A nanobody against a Nonomuraea anti-sigma factor antagonist

A lone tryptophan stands out among the leucines, isoleucines and small polar residues of a largely helical site on this target, an anti-sigma factor antagonist from Nonomuraea (the sequence may be a single domain). All structures and outcomes here are computed predictions, untested by experiment.

Target: MNDSALIVGVSEEHGVLVVRLAGDLSWDNMTRWRSWLDTHLATDAKMPVLIDLSALAFLDSSGLASLITAHQRLQRAGVAMAFLHPGAPVTRWLRITGLEAHLPIFDTMDAAIPAVSSPPPPAWPRP

Starting nanobody: DVQLVESGGGSVQAGGSLRLSCAASGKTLDILMMGWFRQAPGKEREGVAAGLVGYDVTYYADSVKGRFTVSLDNAENTVYLQMNSLKPEDTALYYCAAAYEYVDLYSGAGGWDYWGQGTQVTVSS

Predicted starting complex, target first:
Amino acid sequence: MNDSALIVGVSEEHGVLVVRLAGDLSWDNMTRWRSWLDTHLATDAKMPVLIDLSALAFLDSSGLASLITAHQRLQRAGVAMAFLHPGAPVTRWLRITGLEAHLPIFDTMDAAIPAVSSPPPPAWPRP
Amino acid sequence: DVQLVESGGGSVQAGGSLRLSCAASGKTLDILMMGWFRQAPGKEREGVAAGLVGYDVTYYADSVKGRFTVSLDNAENTVYLQMNSLKPEDTALYYCAAAYEYVDLYSGAGGWDYWGQGTQVTVSS
Repeated sequence: MNDSALIVGVSEEHGVLVVRLAGDLSWDNMTRWRSWLDTHLATDAKMPVLIDLSALAFLDSSGLASLITAHQRLQRAGVAMAFLHPGAPVTRWLRITGLEAHLPIFDTMDAAIPAVSSPPPPAWPRP
Repeated sequence: DVQLVESGGGSVQAGGSLRLSCAASGKTLDILMMGWFRQAPGKEREGVAAGLVGYDVTYYADSVKGRFTVSLDNAENTVYLQMNSLKPEDTALYYCAAAYEYVDLYSGAGGWDYWGQGTQVTVSS
């Protein structure tokens, strides 16, 4: 059984949309989560996004893909996105995939907010 | 509904080089990984090299490390395989593959969502 709930908290702090995830991010809640992403991250307002992962207890491959593709989607739209304080389940996946050095990850809100509040990120890279 | 079309296969002498390419078309927006597999006669399909779309992260089978380089052109939805220092044991049908989720290259072909038709690479001694 995976009757786990994903809790999504949203706030705005210093012009940054802060999305706090708690519980499980997995195949069980992917439809609701991807729908949430489509609704809340489709804005043309170009507000930077910070995903707080500190309370996330579980992550599977579906959950990981959702975070990575959200980052790619925002990068294409010129919107900064970063990740805050991933716990052990998330850091394990980042090491396995080799993504740890390729995603903007911060340990504290104080570091993260200025980093995503800079000028818009560059256009999607080309090889 | 993604289509993958490989090209660049052929015959080459041992020590030579070939460059494979694979163009993806269709609903490619959420593809997370693209990569290359190969299958020699009588053997199972094995992972060769792969990368994450949009990131400079690549994976290689031990047998090809240092000789093969995978690269991805996100703007053109194309993955390449540069094969140098080719050996007769590299002879195989090479397949392009794409996946919506992370797939461990060493776990075999499971988890990959789309496959190309394959392009033959033949390395003579």

Numbering is sequential along each chain, with no antibody scheme. Substitutions are always in the binder, and each mutant is made from and compared with the working design, the best so far, initially the starting nanobody.

1. Leu29→Ile/Tyr59→Arg/Tyr102→Phe scores below the working design. In CDR2, Tyr59 packs on the target's Thr97 and hydrogen-bonds to its backbone, whereas arginine only grazes it. In CDR3, Phe102 trades the target's Ile96 for Leu64, Ala65 and Leu99, while residue 29 stays peripheral. Binder Leu32 gains contact with target Thr69, but binder Glu101 loses its bond to target Ser61. The lost hydrogen bonds may outweigh the new packing.

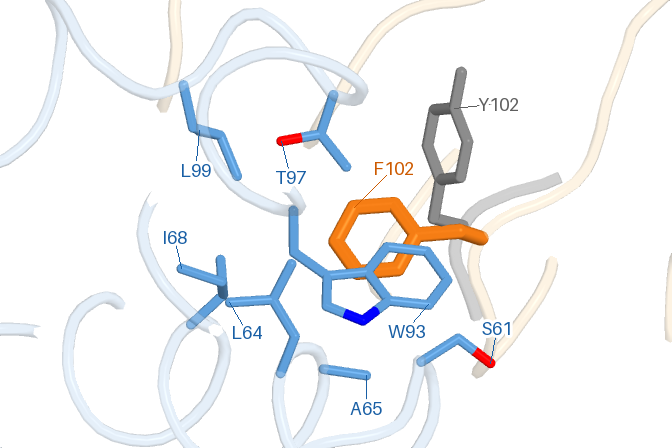
Tyr102→Phe, with the old side chain gray, the new one orange and target residues, including Leu64, Ala65, Thr97 and Leu99, blue. These views use one predicted model apiece and draw its polar contacts as dashes; the text counts only contacts that most of the models share.

2. With Asp56→Gly/Tyr102→Phe, predicted binding is much weaker, and no reliable binding arrangement emerges. Asp56 in CDR2 makes a backbone hydrogen bond to the target's His102. Glycine could still form it but may loosen the loop.

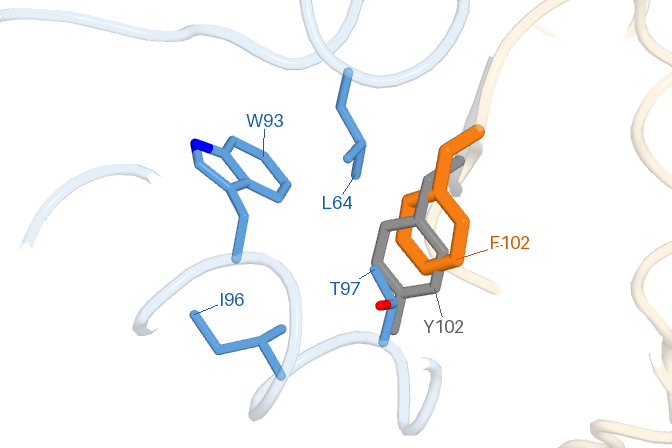
Tyr102→Phe beside target Leu64, Trp93, Ile96 and Thr97.

3. Tyr55→Trp/Val57→Gly/Tyr100→Ala scores far below the working design and cannot be placed with confidence. Tyr55 in CDR2 packs against the target's Ile68, His71, Gln72, Leu99 and Leu103, hydrogen-bonding to His71 and the Ile68 backbone. Tryptophan may be too bulky there, and glycine removes Val57's packing on target Gly98 and His102. Tyr100 has little contact to lose.

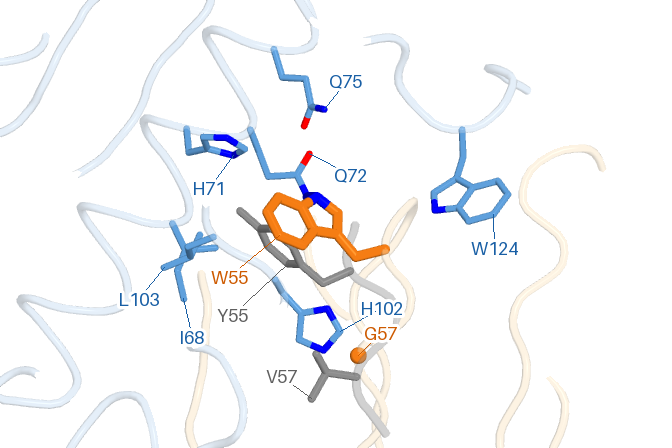
Tyr55→Trp/Val57→Gly near target Ile68, His71, Gln72 and His102.

4. The modelled interface deteriorates sharply with Leu29→Asp/Leu32→Asn/Tyr102→Thr, leaving the complex uncertain. Leu32 in CDR1 covers the target's Ala65 and Ile68, and Tyr102 covers its Ile96 and Thr97. Smaller polar side chains probably suit these largely nonpolar patches poorly.

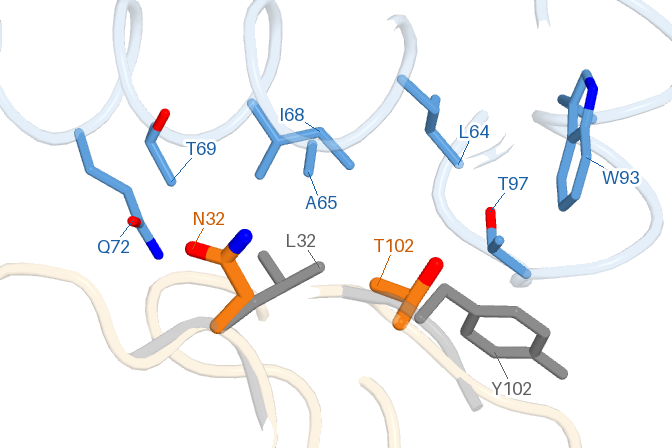
Leu32→Asn/Tyr102→Thr overlaid on the earlier pose, near target Ala65, Ile68 and Thr97.

5. For Leu29→Phe/Val53→Ala/Tyr102→Phe, predicted binding is greatly reduced, with no dependable pose. Leu29 only brushes the target's Arg76, and Val53 bonds to target Gln72 through backbone atoms that alanine retains. Since Phe102 permits a defined complex in mutant 1, the other two substitutions come under suspicion, though the contacts offer no clear cause.

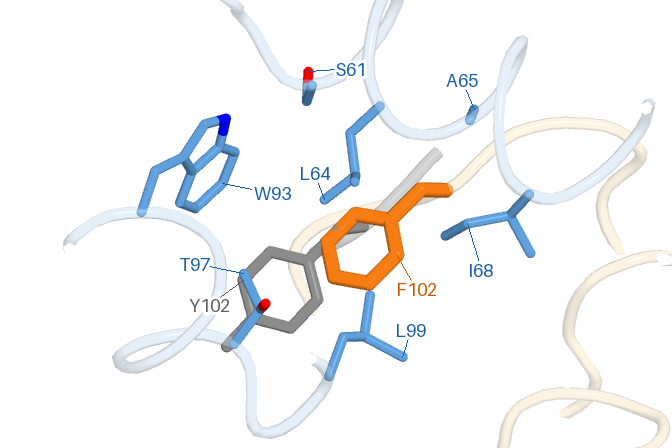
Tyr102→Phe among target Leu64, Ala65, Trp93 and Leu99.

6. Leu52→Ala/Tyr55→Phe makes predicted binding much weaker, and the nanobody finds no settled position. Alanine probably cannot reach the target's Leu99 as Leu52 does, and phenylalanine lacks the hydroxyl for Tyr55's hydrogen bonds. Both packing and polar anchoring in CDR2 may suffer.

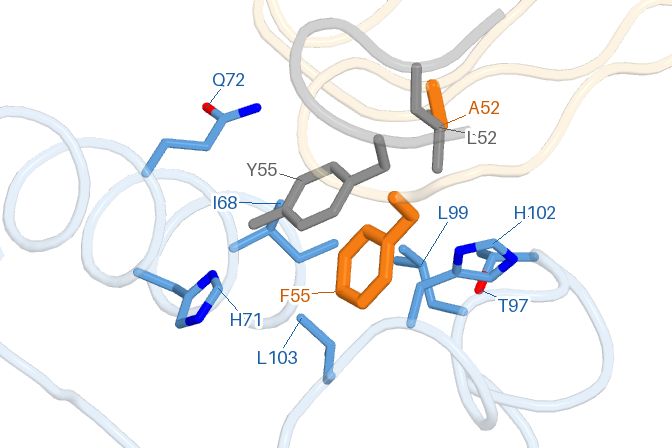
Leu52→Ala/Tyr55→Phe overlaid on the earlier pose, near target Ile68, His71 and Leu99.

7. Gly54→Ser/Val57→Asn scores far below the working design, without a credible complex. Gly54 lies at the edge of the target's Gln72 and may allow a turn that other residues resist. Asparagine also puts a polar amide where Val57 packs on target Gly98 and His102.

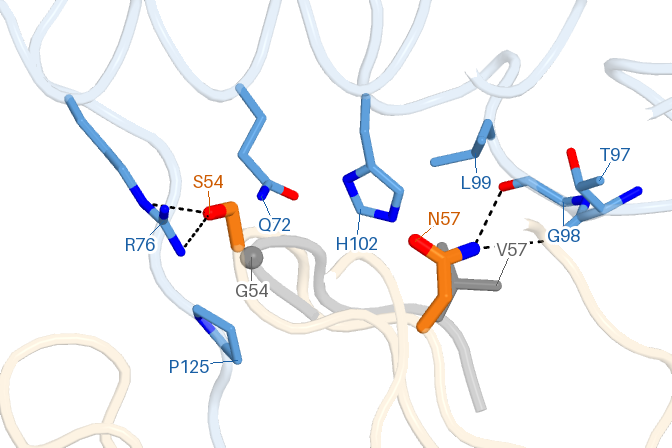
Gly54→Ser/Val57→Asn near target Gln72, Gly98 and His102.

8. With Leu32→Gln/Val53→Pro/Tyr102→Asn, the modelled interface deteriorates so far that its geometry is unresolved. As in mutant 4, the side chains covering the target's Ile68 and Ile96 become small or polar. Proline also lacks an amide hydrogen and restricts the backbone, which could disturb the bond to target Gln72.

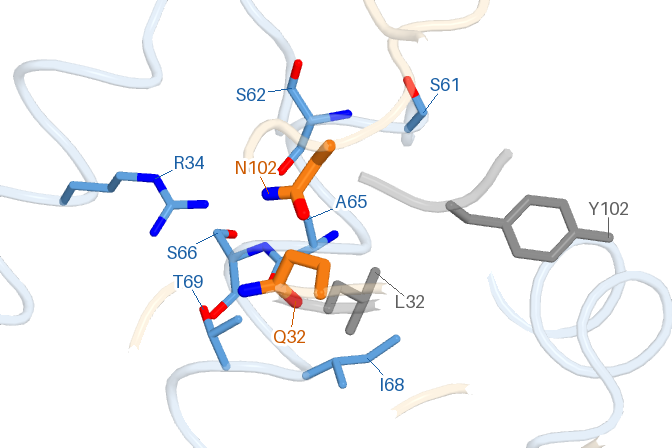
Leu32→Gln/Tyr102→Asn overlaid on the earlier pose, near target Ser62, Ala65 and Ile68.

9. Predicted binding is greatly reduced by Leu52→Gln/Tyr100→Asp/Glu101→Arg, and no pose is convincing. Glu101 hydrogen-bonds to the target's Ser61 and Ser62, and the longer, positive arginine cannot accept bonds as a carboxylate does. Glutamine also brings polarity against target Leu99, so several causes are plausible.

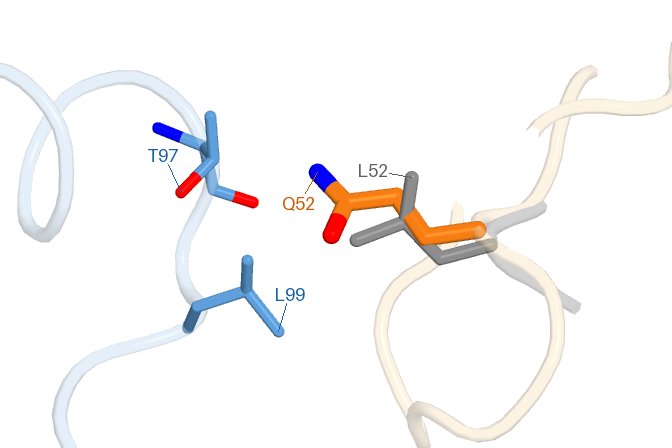
Leu52→Gln overlaid on the earlier pose, beside target Thr97 and Leu99.

10. Tyr55→Leu/Tyr59→Gln scores far below the working design and has no trustworthy placement. Two aromatic rings disappear together. Leucine cannot hydrogen-bond to the target's His71, and glutamine is unlikely to match Tyr59's flat packing on target Thr97.

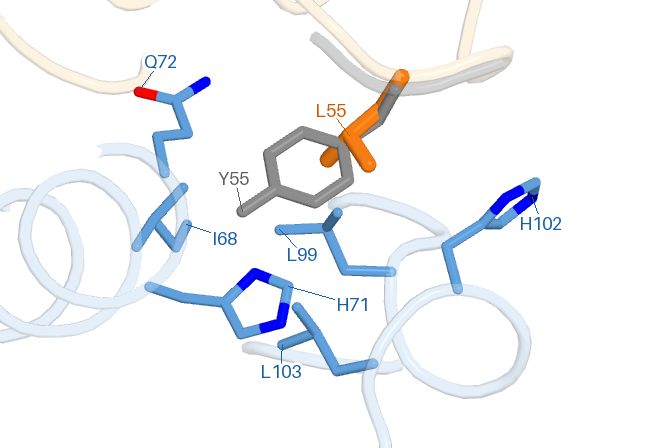
Tyr55→Leu overlaid on the earlier pose, among target Ile68, His71, Gln72 and Leu103.

11. For Val53→Ile/Asp56→Arg/Tyr102→Trp, predicted binding is much weaker, with the complex left undefined. Residues 53 and 56 both bond to the target through backbone atoms, so the contacts explain little. The charge reversal near target His102 is one candidate, but it cannot be separated from the added bulk at binder positions 53 and 102.

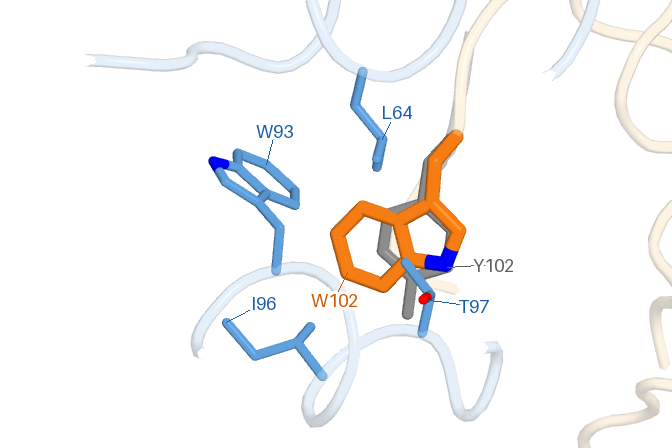
Tyr102→Trp overlaid on the earlier pose, near target Trp93, Ile96 and Thr97.

12. The modelled interface deteriorates severely with Asp30→Phe/Leu32→Glu/Tyr100→Val, and no firm arrangement remains. Asp30 and Tyr100 merely skim the target's Thr69 and Ala65, respectively. The likelier problem is glutamate at 32, since burying a charge against target Ala65 and Ile68 is costly.

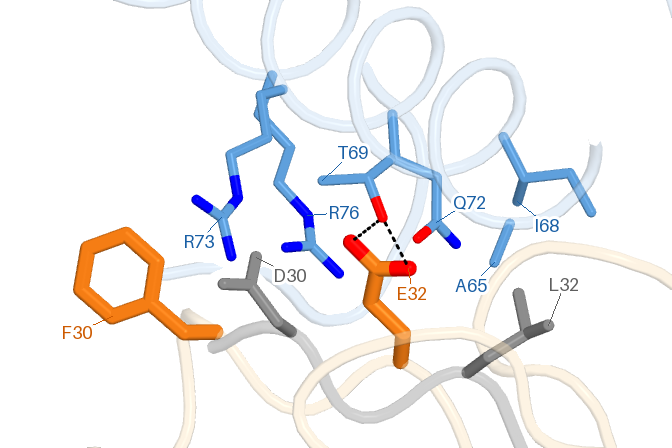
Asp30→Phe/Leu32→Glu near target Ala65, Ile68, Thr69 and Arg73.

13. Asp56→Glu/Tyr106→Ala scores above the working design and replaces it. Glu56 keeps the negative charge but only grazes the target's His102, without the former backbone bond. Neither residue at 106, in CDR3, contacts the target steadily. The contacts do not explain the gain, but that backbone bond appears dispensable.

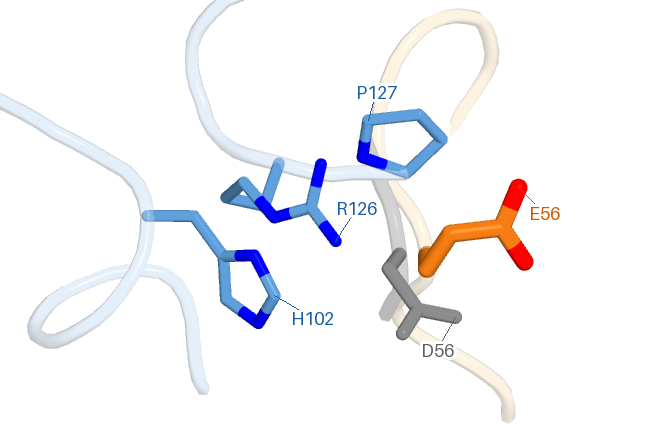
Asp56→Glu near target His102, Arg126 and Pro127.

14. With Leu52→Ile/Tyr100→Leu/Tyr102→Trp, predicted binding is improved, and all three substitutions are carried forward. The partners stay the same: Ile52 packs on the target's Leu99, Leu100 brushes its Ala65, and Trp102 rests on its Ile96 and Thr97. Branching at 52 or the broader ring at 102 may fit these nonpolar surfaces more closely. Tryptophan alone is therefore unlikely to explain mutant 11.

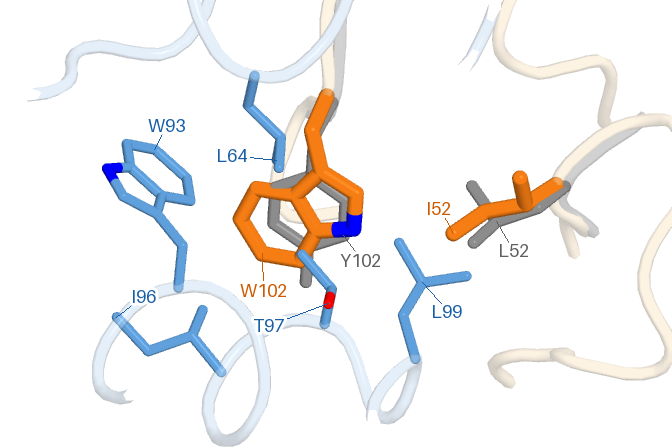
Leu52→Ile/Tyr102→Trp beside target Trp93, Ile96, Thr97 and Leu99.

15. Gly54→Gln/Tyr55→Leu makes predicted binding much weaker and leaves the pose in doubt. Leucine again gives up the ring and the bond to the target's His71. Glutamine may also strain the turn or crowd target Gln72 and Trp124, which Gly54 lightly touches.

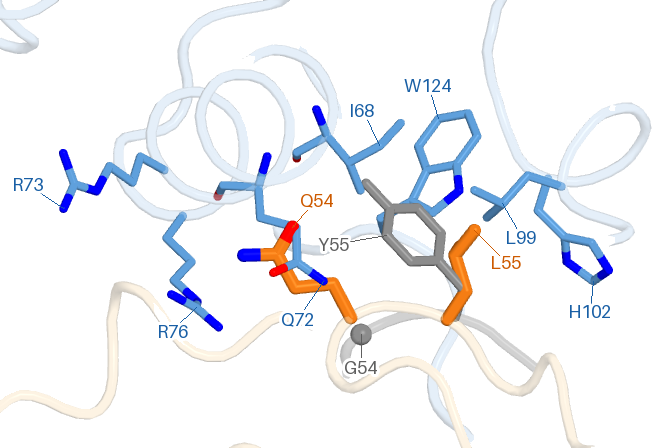
Gly54→Gln/Tyr55→Leu overlaid on the earlier pose, near target Ile68, Gln72 and Trp124.

16. Ile31→Pro/Ile52→Leu/Tyr55→Phe scores below the working design. Phe55 keeps most of the tyrosine's packing but loses the target's His71, hydrogen bond included, while Leu52 still meets target Leu99. Pro31 drops a slight contact with target Thr69, and binder Asp30 loses a salt bridge to target Arg34. The ring seems sufficient to hold a pose here, but either the missing hydroxyl or an altered CDR1 could account for the decline.

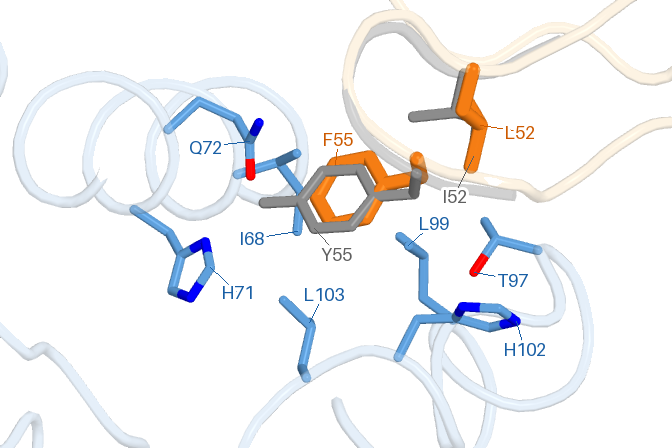
Ile52→Leu/Tyr55→Phe among target Ile68, His71, Gln72 and Leu99.

17. Predicted binding is greatly reduced by Ile52→Val/Glu56→His/Glu101→Arg, which yields no reliable complex. As in mutant 9, arginine displaces the carboxylate that bonds to the target's Ser61 and Ser62. Valine also shortens the reach toward target Leu99, and histidine removes the charge near target His102, so no single cause is isolated.

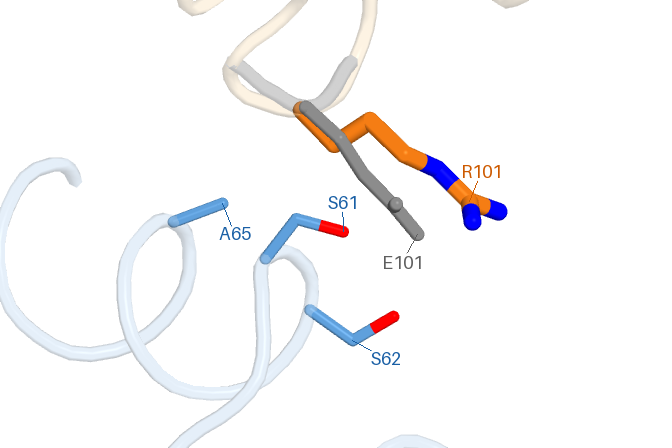
Glu101→Arg overlaid on the earlier pose, beside target Ser61, Ser62 and Ala65.

18. The modelled interface improves with Ile31→Leu/Leu32→Val/Gly110→Lys, and this mutant becomes the working design. Val32 keeps the target's Ala65 but gives up its Ile68. Leu31 loses the slight contact with target Thr69, and residue 110 has no steady partner before or after. The contacts leave the gain unexplained, though position 32 evidently tolerates a smaller nonpolar residue.

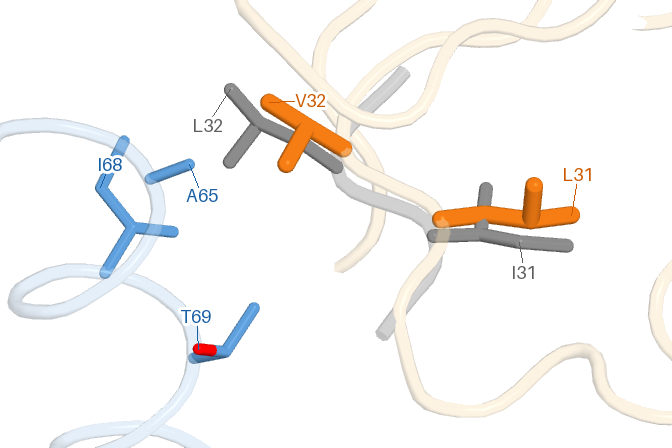
Ile31→Leu/Leu32→Val near target Ala65, Ile68 and Thr69.

The best design overall is mutant 18, which combines the substitutions of mutants 13, 14 and 18. Its interface is confidently modelled, and its predicted binding is far stronger than at the start.

Final nanobody: DVQLVESGGGSVQAGGSLRLSCAASGKTLDLVMMGWFRQAPGKEREGVAAGIVGYEVTYYADSVKGRFTVSLDNAENTVYLQMNSLKPEDTALYYCAAALEWVDLASGAKGWDYWGQGTQVTVSS

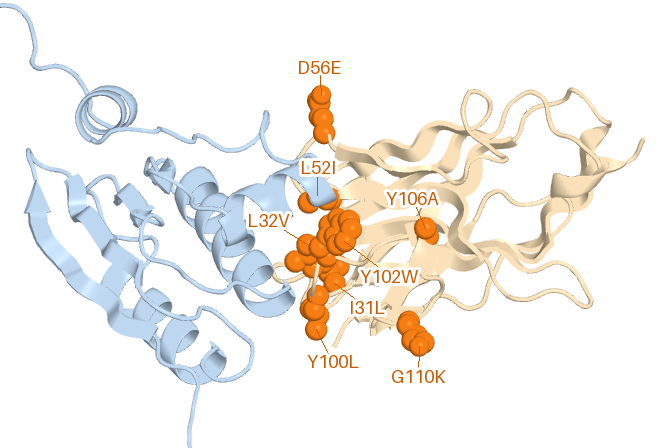
The final complex, with the target pale blue, the binder pale orange and side chains that differ from the start as orange spheres.

The predictions favor an interface centered on binder Tyr55, whose ring packs among the target's Ile68, His71, Gln72, Leu99, His102 and Leu103 and whose hydroxyl bonds to His71. Around it they favor nonpolar binder residues: Val32 on target Ala65, Ile52 on Leu99, and Val57 on Gly98 and His102. A large aromatic suits binder position 102, where tryptophan finally covers target Trp93, Ile96 and Thr97. Binder Tyr59 and Glu101 supply further hydrogen bonds, to the target's Thr97 backbone and to its Ser61 and Ser62, respectively.

The predictions disfavor polar residues at binder positions 32, 52 and 57, shorter side chains at 52, small polar ones at 102, arginine at 101, loss of the acid at 56, and replacement of Val53, Gly54, Tyr55 or Tyr59. Every mutant carries several substitutions, so these preferences are inferred from combinations.